The target was a bacterial peptide deformylase.

Target sequence: MALRTIREIGDDVLVKNCKEVKEITPRIKELVEDMLETMYEANGVGLAAPQVGILKRIFVIDVTGEDPMVFINPEILETSGEQTGYEGCLSVPGKSGIVTRANYVKAKATDLDGNEFIIEGEELLARAIQHENDHLNGKMYVDKVEGELVDNEELIAQQEEEE

Starting minibinder: MSLLEFLLKIMKRLFGKKKPKEPNPRFKEFLKKQGFTFENDEAFKILSTYSDKALEVFKILLWSRA

The predicted pose of the binder on its target:
């Protein structure tokens, strides 16, 4: 396992479409292991392959830090409801913006063993699935932000003054 | 280090040890809803004692990690 460099906004890799994974090879398994380690080192809840410079349809999510999920060739099957709130991205460090997304997502994907699975998510998990799936299509949350991006330190400082 | 431990370090830097004697049920419920189910975890117990305003900061920190 090795850390990979997280690509940041402005890198052309982040605006390209990813290709489907045709075979789960040892290289794909190594990539996924590296993505998980890279995500954990950055204290993230999600990471997509283009964020480490690889244009393959793979992302990983682990909201709790103890329940990793691997999504190979993911497809969103259903969405419903909505949620509006701050969203951030490891590829846009130190900033957040208000984004509206579906509050419920049903998705399918393939795991590292080649088994297809279906997952239903709400709230943070639903937001994360939609966020990571956008990366595979060359889209980032900044394309959907309502208003302007805000520095996390300024946003946090505003809350601290009320305490 | 777990995600909760990491986020607790940040929360302590921002709010200090403003630890009431009793848990905040809204913070505790939020943690459980996100899948943090091990309530005996030390970070879980400490985080669940922060205020509602601190919870809003915690949500920003957690959700910015996508």
């Amino acid at each position: 396992m090795a850390l990979r460099t997280i690509r940041e906004i402005g890198d052309d890799v982040l605006v390209k479409n990813c290709k489907e994974v045709k075979e789960i090879t040892p290289r794909i398994k190594e990539l996924v292991e590296d993505m998980l380690e890279t995500m954990y080192e950055a204290n993230g809840v999600g990471l997509a392959a283009p964020q480490v410079g690889i244009l393959k349809r793979i992302f990983v999510i682990d909201v709790t830090g103890e329940d990793p999920m691997v999504f190979i060739n993911p497809e969103i099957l259903e969405t419903s409801g909505e949620q509006t709130g701050y969203e951030g991205c490891l590829s846009v460090p130190g900033k957040s913006g208000i984004v509206t997304r579906a509050n419920y997502v049903k998705a399918k994907a393939t795991d590292l063993d080649g088994n297809e699975f279906i997952i239903e998510g709400e709230e943070l998990l639903a937001r994360a699935i939609q966020h990571e799936n956008d990366h595979l299509n060359g889209k980032m949350y900044v394309d959907k932000v309502e208003g302007e991006l805000v520095d996390n330190e300024e946003l946090i400082a505003q809350q601290e003054e009320e305490e | 280090m777990s995600l909760l431990e990491f986020l607790l370090k940040i929360m302590k830097r921002l709010f200090g040890k403003k630890k009431p004697k009793e848990p905040n049920p809204r913070f505790k419920e939020f943690l459980k809803k996100q899948g943090f189910t091990f309530e005996n975890d030390e970070a879980f117990k400490i985080l669940s004692t922060y205020s509602d305003k601190a919870l809003e900061v915690f949500k920003i920190l957690l959700w910015s990690r996508a």

Every judgement of binding here comes from a computed assessment of a predicted structure, and nothing was measured.

The first variant was L3S/Q34Y/S64Q. Binder L3 had rested against target N43 and T64, while Q34 only grazed the target around E123, and S64 around G88 and C89. Computed binding fell sharply, and the starting design was kept. No reliable pose emerged, so the loss could not be traced to any one edit.

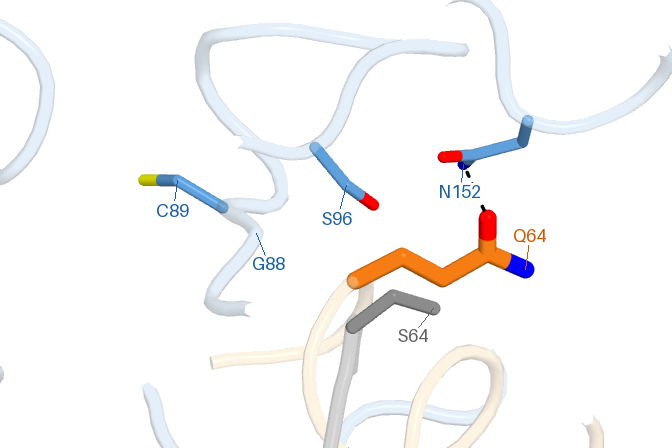
S64Q near target G88, C89, S96 and N152, with the old side chain in gray, the new one in orange and target residues in blue. Throughout, dashed lines are the polar contacts of just the one model drawn; the discussion ignores those that don't recur across predictions.

F36S/V57Y/L62Y changed three hydrophobic binder residues: F36 lay on target T64, V57 on I156 and Q159, and L62 on L124. The variant was predicted to bind far worse than the start and could not be placed with confidence. Losing the ring at 36 or crowding the fourth helix with tyrosines could each have been responsible.

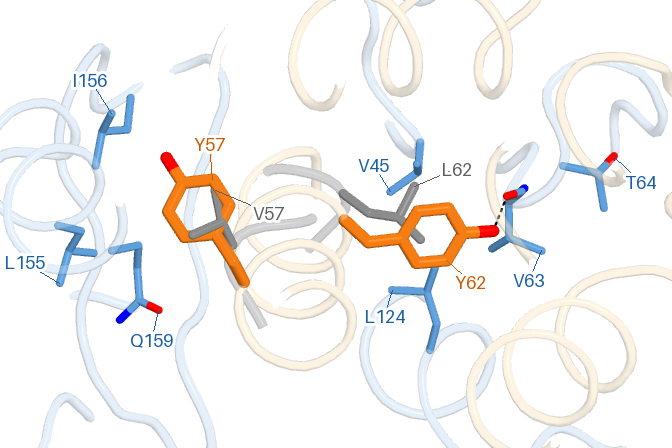
V57Y and L62Y with target V45, T64, L124, I156 and Q159.

S51K/L61I altered a binder loop serine with no lasting target contact and a helical leucine that touched target I156. The modelled interface deteriorated greatly against the start, leaving no trustworthy pose. Isoleucine branches close to the backbone and may have fitted the helix poorly, but the added charge could also have mattered.

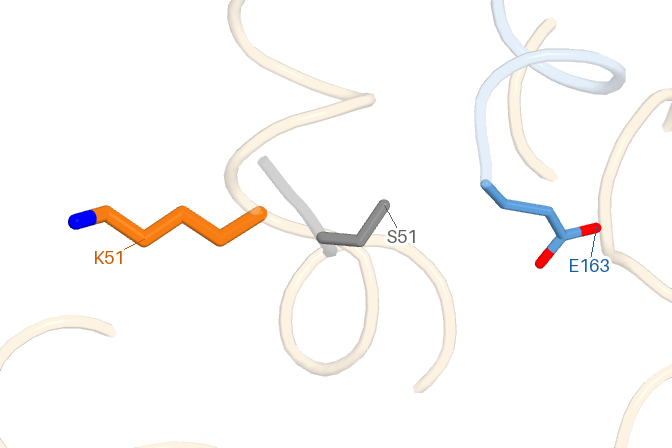
S51K near target E163.

A66L enlarged the binder's C-terminal residue, which had touched only target H131. Computed binding went up by a large margin, making this the best design so far. The leucine reached target V45, E87, R127, A128 and H131, and its backbone hydrogen-bonded to H131. It probably filled a pocket that alanine's methyl group had left mostly empty.

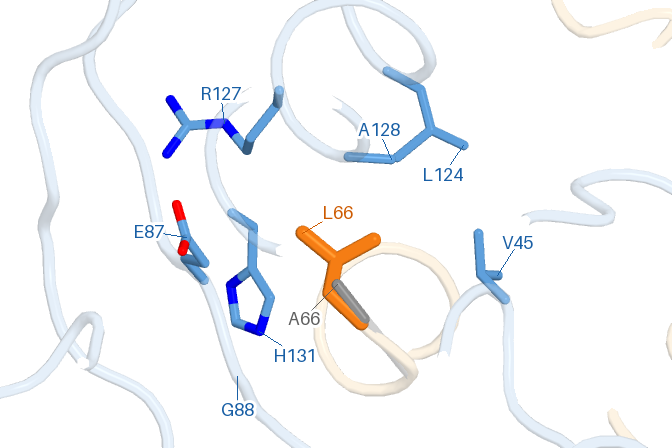
A66L among target V45, E87, R127, A128 and H131.

R65V/L66Y replaced that leucine and its neighbour R65, which lay along target G44 and V45, hydrogen-bonded to the backbone of A42 and N43, and paired its own backbone with V45. The pair was predicted to diminish binding severely and was dropped. With no dependable pose the cause stayed open, though valine suits helices poorly and a tyrosine hydroxyl can be costly to bury.

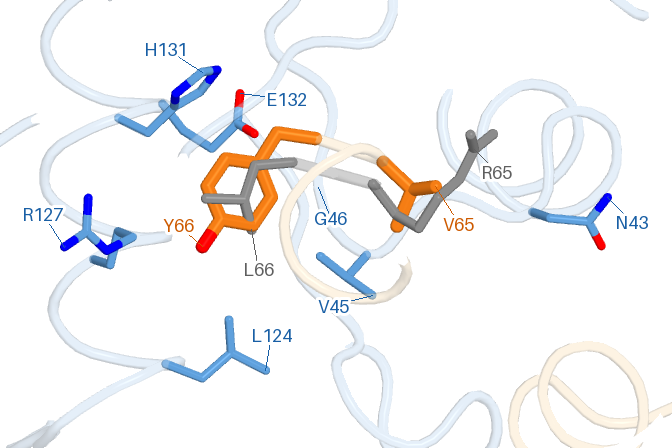
R65V and L66Y with target N43, V45, R127, H131 and E132.

L14I swapped isomers in the binder's first helix, where the leucine leaned on target I156. Computed binding was essentially unchanged, and the edit was not adopted. Isoleucine met the same residue, suggesting that this contact accepted either aliphatic shape.

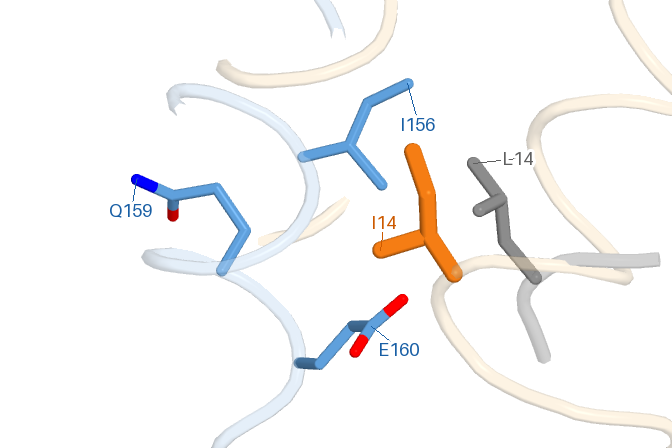
L14I beside target I156, Q159 and E160.

L62I/S64E/R65L edited the end of the binder's fourth helix, where L62 touched target L124, S64 brushed N152 and its surroundings, and R65 bonded to the A42–V45 loop. It was predicted to bind much worse than the A66L design. I62 still met L124, E64 hydrogen-bonded to N152, and L65 kept the backbone bond to V45 but lacked arginine's other hydrogen bonds. Elsewhere, binder L3 left target N43 and binder L61 left target I156, hinting that the binder had shifted.

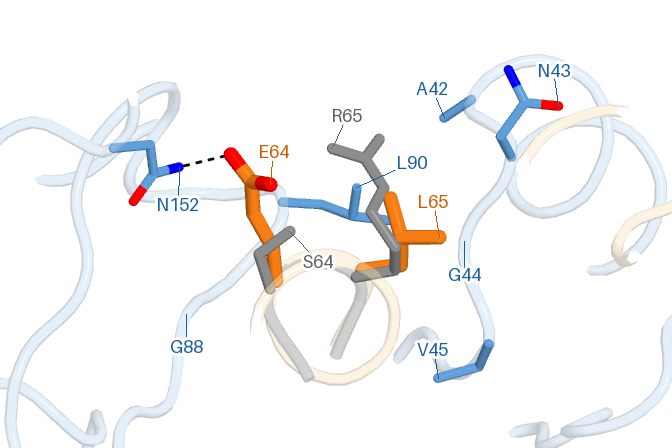
S64E and R65L with target A42, N43, G44, V45 and N152.

F36R put a charge on the binder loop residue that covered target T64. This single edit sent computed binding steeply down and was discarded. The arginine found no stable partner, and binder F38 moved onto T64. Binder D41 came near the like-charged target E66, while binder R65 lost its packing on V45. The phenylalanine had probably held this loop in place.

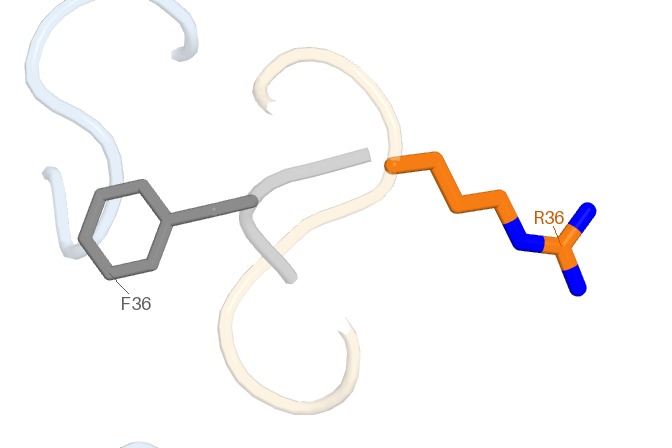
F36R, with the old binder laid onto the new pose and no target residue close enough to be drawn.

F36S/W63K/S64N changed the same phenylalanine, the lightly engaged S64, and W63, which lay on target L124 and shared a backbone hydrogen bond with G88. The modelled interface deteriorated badly, so the A66L design stood. S36 still touched T64, and N64 hydrogen-bonded to target K95, S96 and N152. However, K63 put a positive charge beside target R127 and gave up L124, which may have outweighed the new bonds.

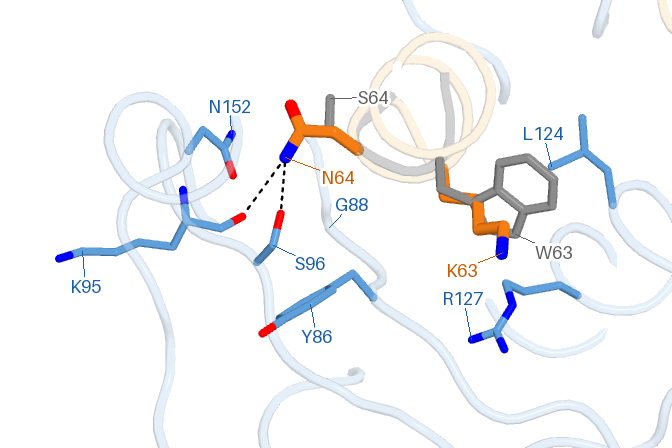
W63K and S64N with target G88, K95, S96, L124, R127 and N152.

In A54G/W63Y/R65L, binder A54 had no steady partner, W63 sat on target L124, and R65 held the loop around target N43. The variant was predicted to bind better and became the best design so far. Y63 kept the contacts with G88 and L124, added a hydrogen bond to the L124 backbone and packed against R127. L65 preserved the backbone pairing with V45. G54 grazed target E163, to which binder S51 now hydrogen-bonded. Tyrosine's combination of ring and hydroxyl plausibly helped, although no edit was isolated.

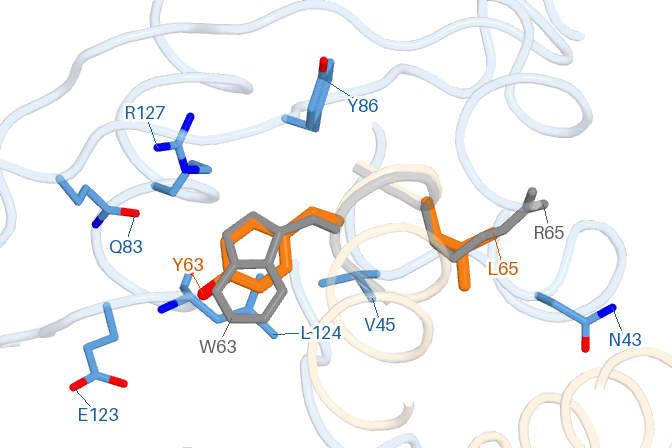
W63Y and R65L with target N43, V45, L124 and R127.

V57H replaced a binder valine that touched target I156 and Q159. Computed binding held level, and valine stayed. The histidine retained I156 while binder I60 picked up target Y86, so the position appeared to tolerate a larger, more polar side chain without profiting from it.

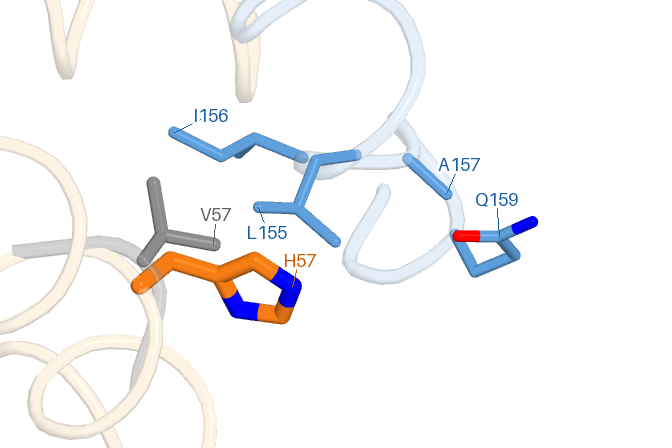
V57H near target L155, I156 and Q159.

Q34H/S51Y/Y63Q changed three hydrogen-bonding binder residues: Q34 bonded to target E123 and the L124 backbone, S51 to E161 and E163, and Y63 to the backbones of G88 and L124. Computed binding dropped far below that of the best design so far. H34 bonded to the backbones of target E122 and L124, and Y51 kept E163. Q63 reached the Y86 backbone but left L124, and binder V57 lost target I156. As with lysine, removing the ring at 63 was a plausible but unproven cause.

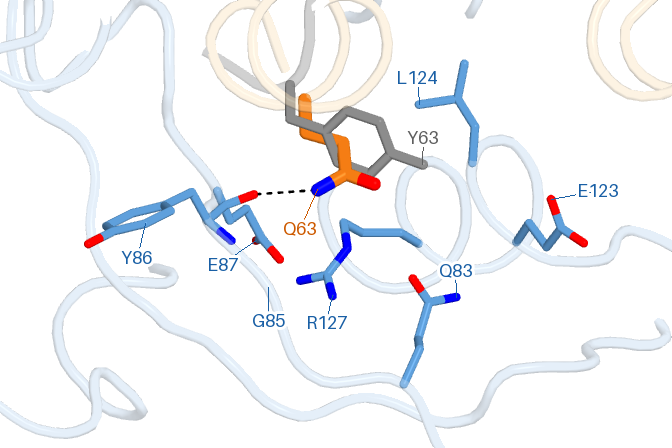
Y63Q among target Y86, E87, L124 and R127.

L3E/F6G removed two hydrophobic side chains from the binder's first helix, where L3 touched target T64 and F6 touched N43. The variant was predicted to bind worse and was set aside. E3 stayed on T64 and added a backbone hydrogen bond, but G6 hardly reached N43. The lost ring and glycine's tendency to loosen helices were possible reasons.

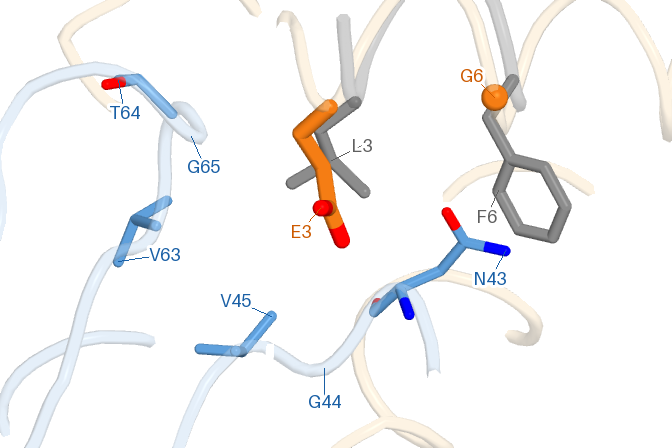
L3E and F6G with target N43, V63, T64 and G65.

G35Q/S64T/L65T altered a binder glycine that skimmed target T64 and two residues whose backbones bonded to the target's, S64 with C89 and L65 with V45. These edits were predicted to diminish binding greatly, and none was kept. No credible pose remained to explain the loss, though adjacent β-branched threonines may have distorted the helix end that presented those bonds.

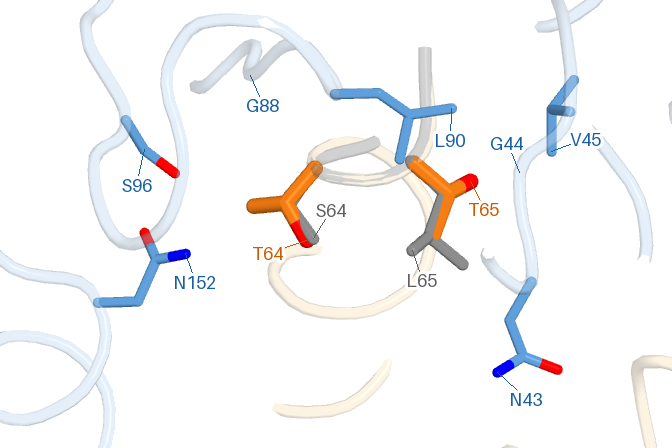
S64T and L65T with target N43, V45, G88, L90 and N152.

L14I/K33R revisited binder L14, on target I156, together with K33, which formed a salt bridge with target E122 and lay against E123. The modelled interface improved, and both edits were carried forward. I14 kept its contact, while R33 both packed and formed a salt bridge with E123. Since L14I alone had been neutral in an earlier background, arginine was the likelier contributor, perhaps because its broad guanidinium group paired well with that glutamate.

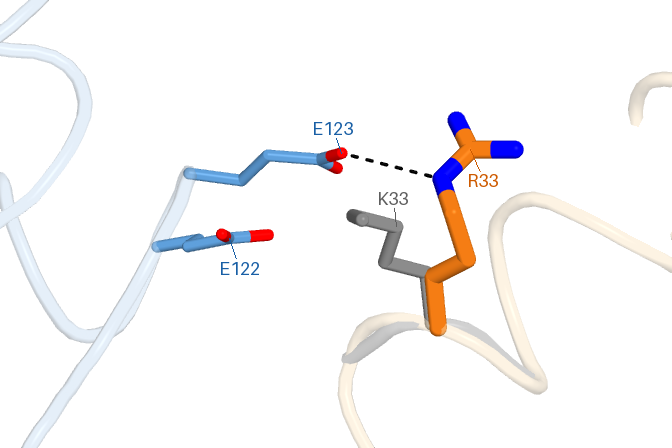
K33R beside target E122 and E123.

L66F placed a ring where the binder's terminal leucine met target V45, E87, R127, A128 and H131. The variant was predicted to bind about equally well, so leucine was retained. Phenylalanine kept that packing and added L124 but lost the backbone hydrogen bond to H131, changes that may have cancelled out.

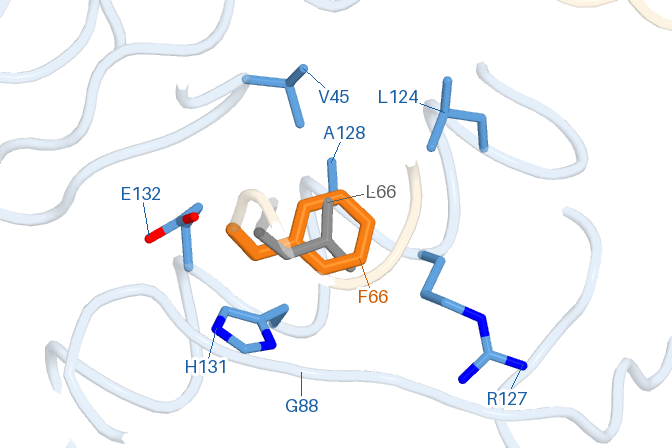
L66F among target V45, L124, R127, A128 and H131.

The best design overall carried L14I/K33R/A54G/W63Y/R65L/A66L. It had a confidently modelled interface and was predicted to bind far better than the start.

Final sequence: MSLLEFLLKIMKRIFGKKKPKEPNPRFKEFLKRQGFTFENDEAFKILSTYSDKGLEVFKILLYSLL

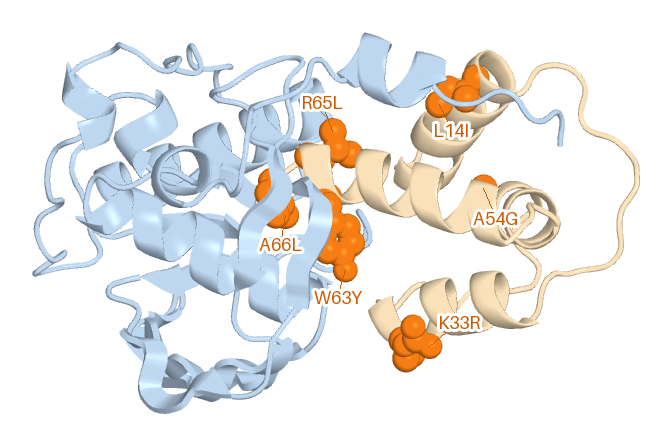
The whole final complex, with the target pale blue, the binder pale orange and the side chains that differ from the start as orange spheres.

The predictions most clearly favored a large hydrophobic residue at binder position 66, leucine or phenylalanine, in the pocket between target V45 and H131. They also favored keeping binder F36 on target T64. Combined edits pointed, less certainly, to an aromatic residue at 63, preferably tyrosine, against target L124 and R127, and to arginine at 33 opposite target E123. Position 65 accepted arginine or leucine, both preserving the backbone bond to target V45. Around these, hydrophobic binder residues 3 and 6 covered target T64 and N43, and 14, 57, 60 and 61 lined the target's L155–Q159 stretch. Binder K21, S51 and K53 met the target's acidic tail.

The predictions disfavored arginine at 36 and stripping the hydrophobic side chains from 3 and 6 together. Replacing the small S64, putting a β-branched residue at 65, or trading the ring at 63 for lysine or glutamine always accompanied a large drop in computed binding, though each was tried only alongside other edits.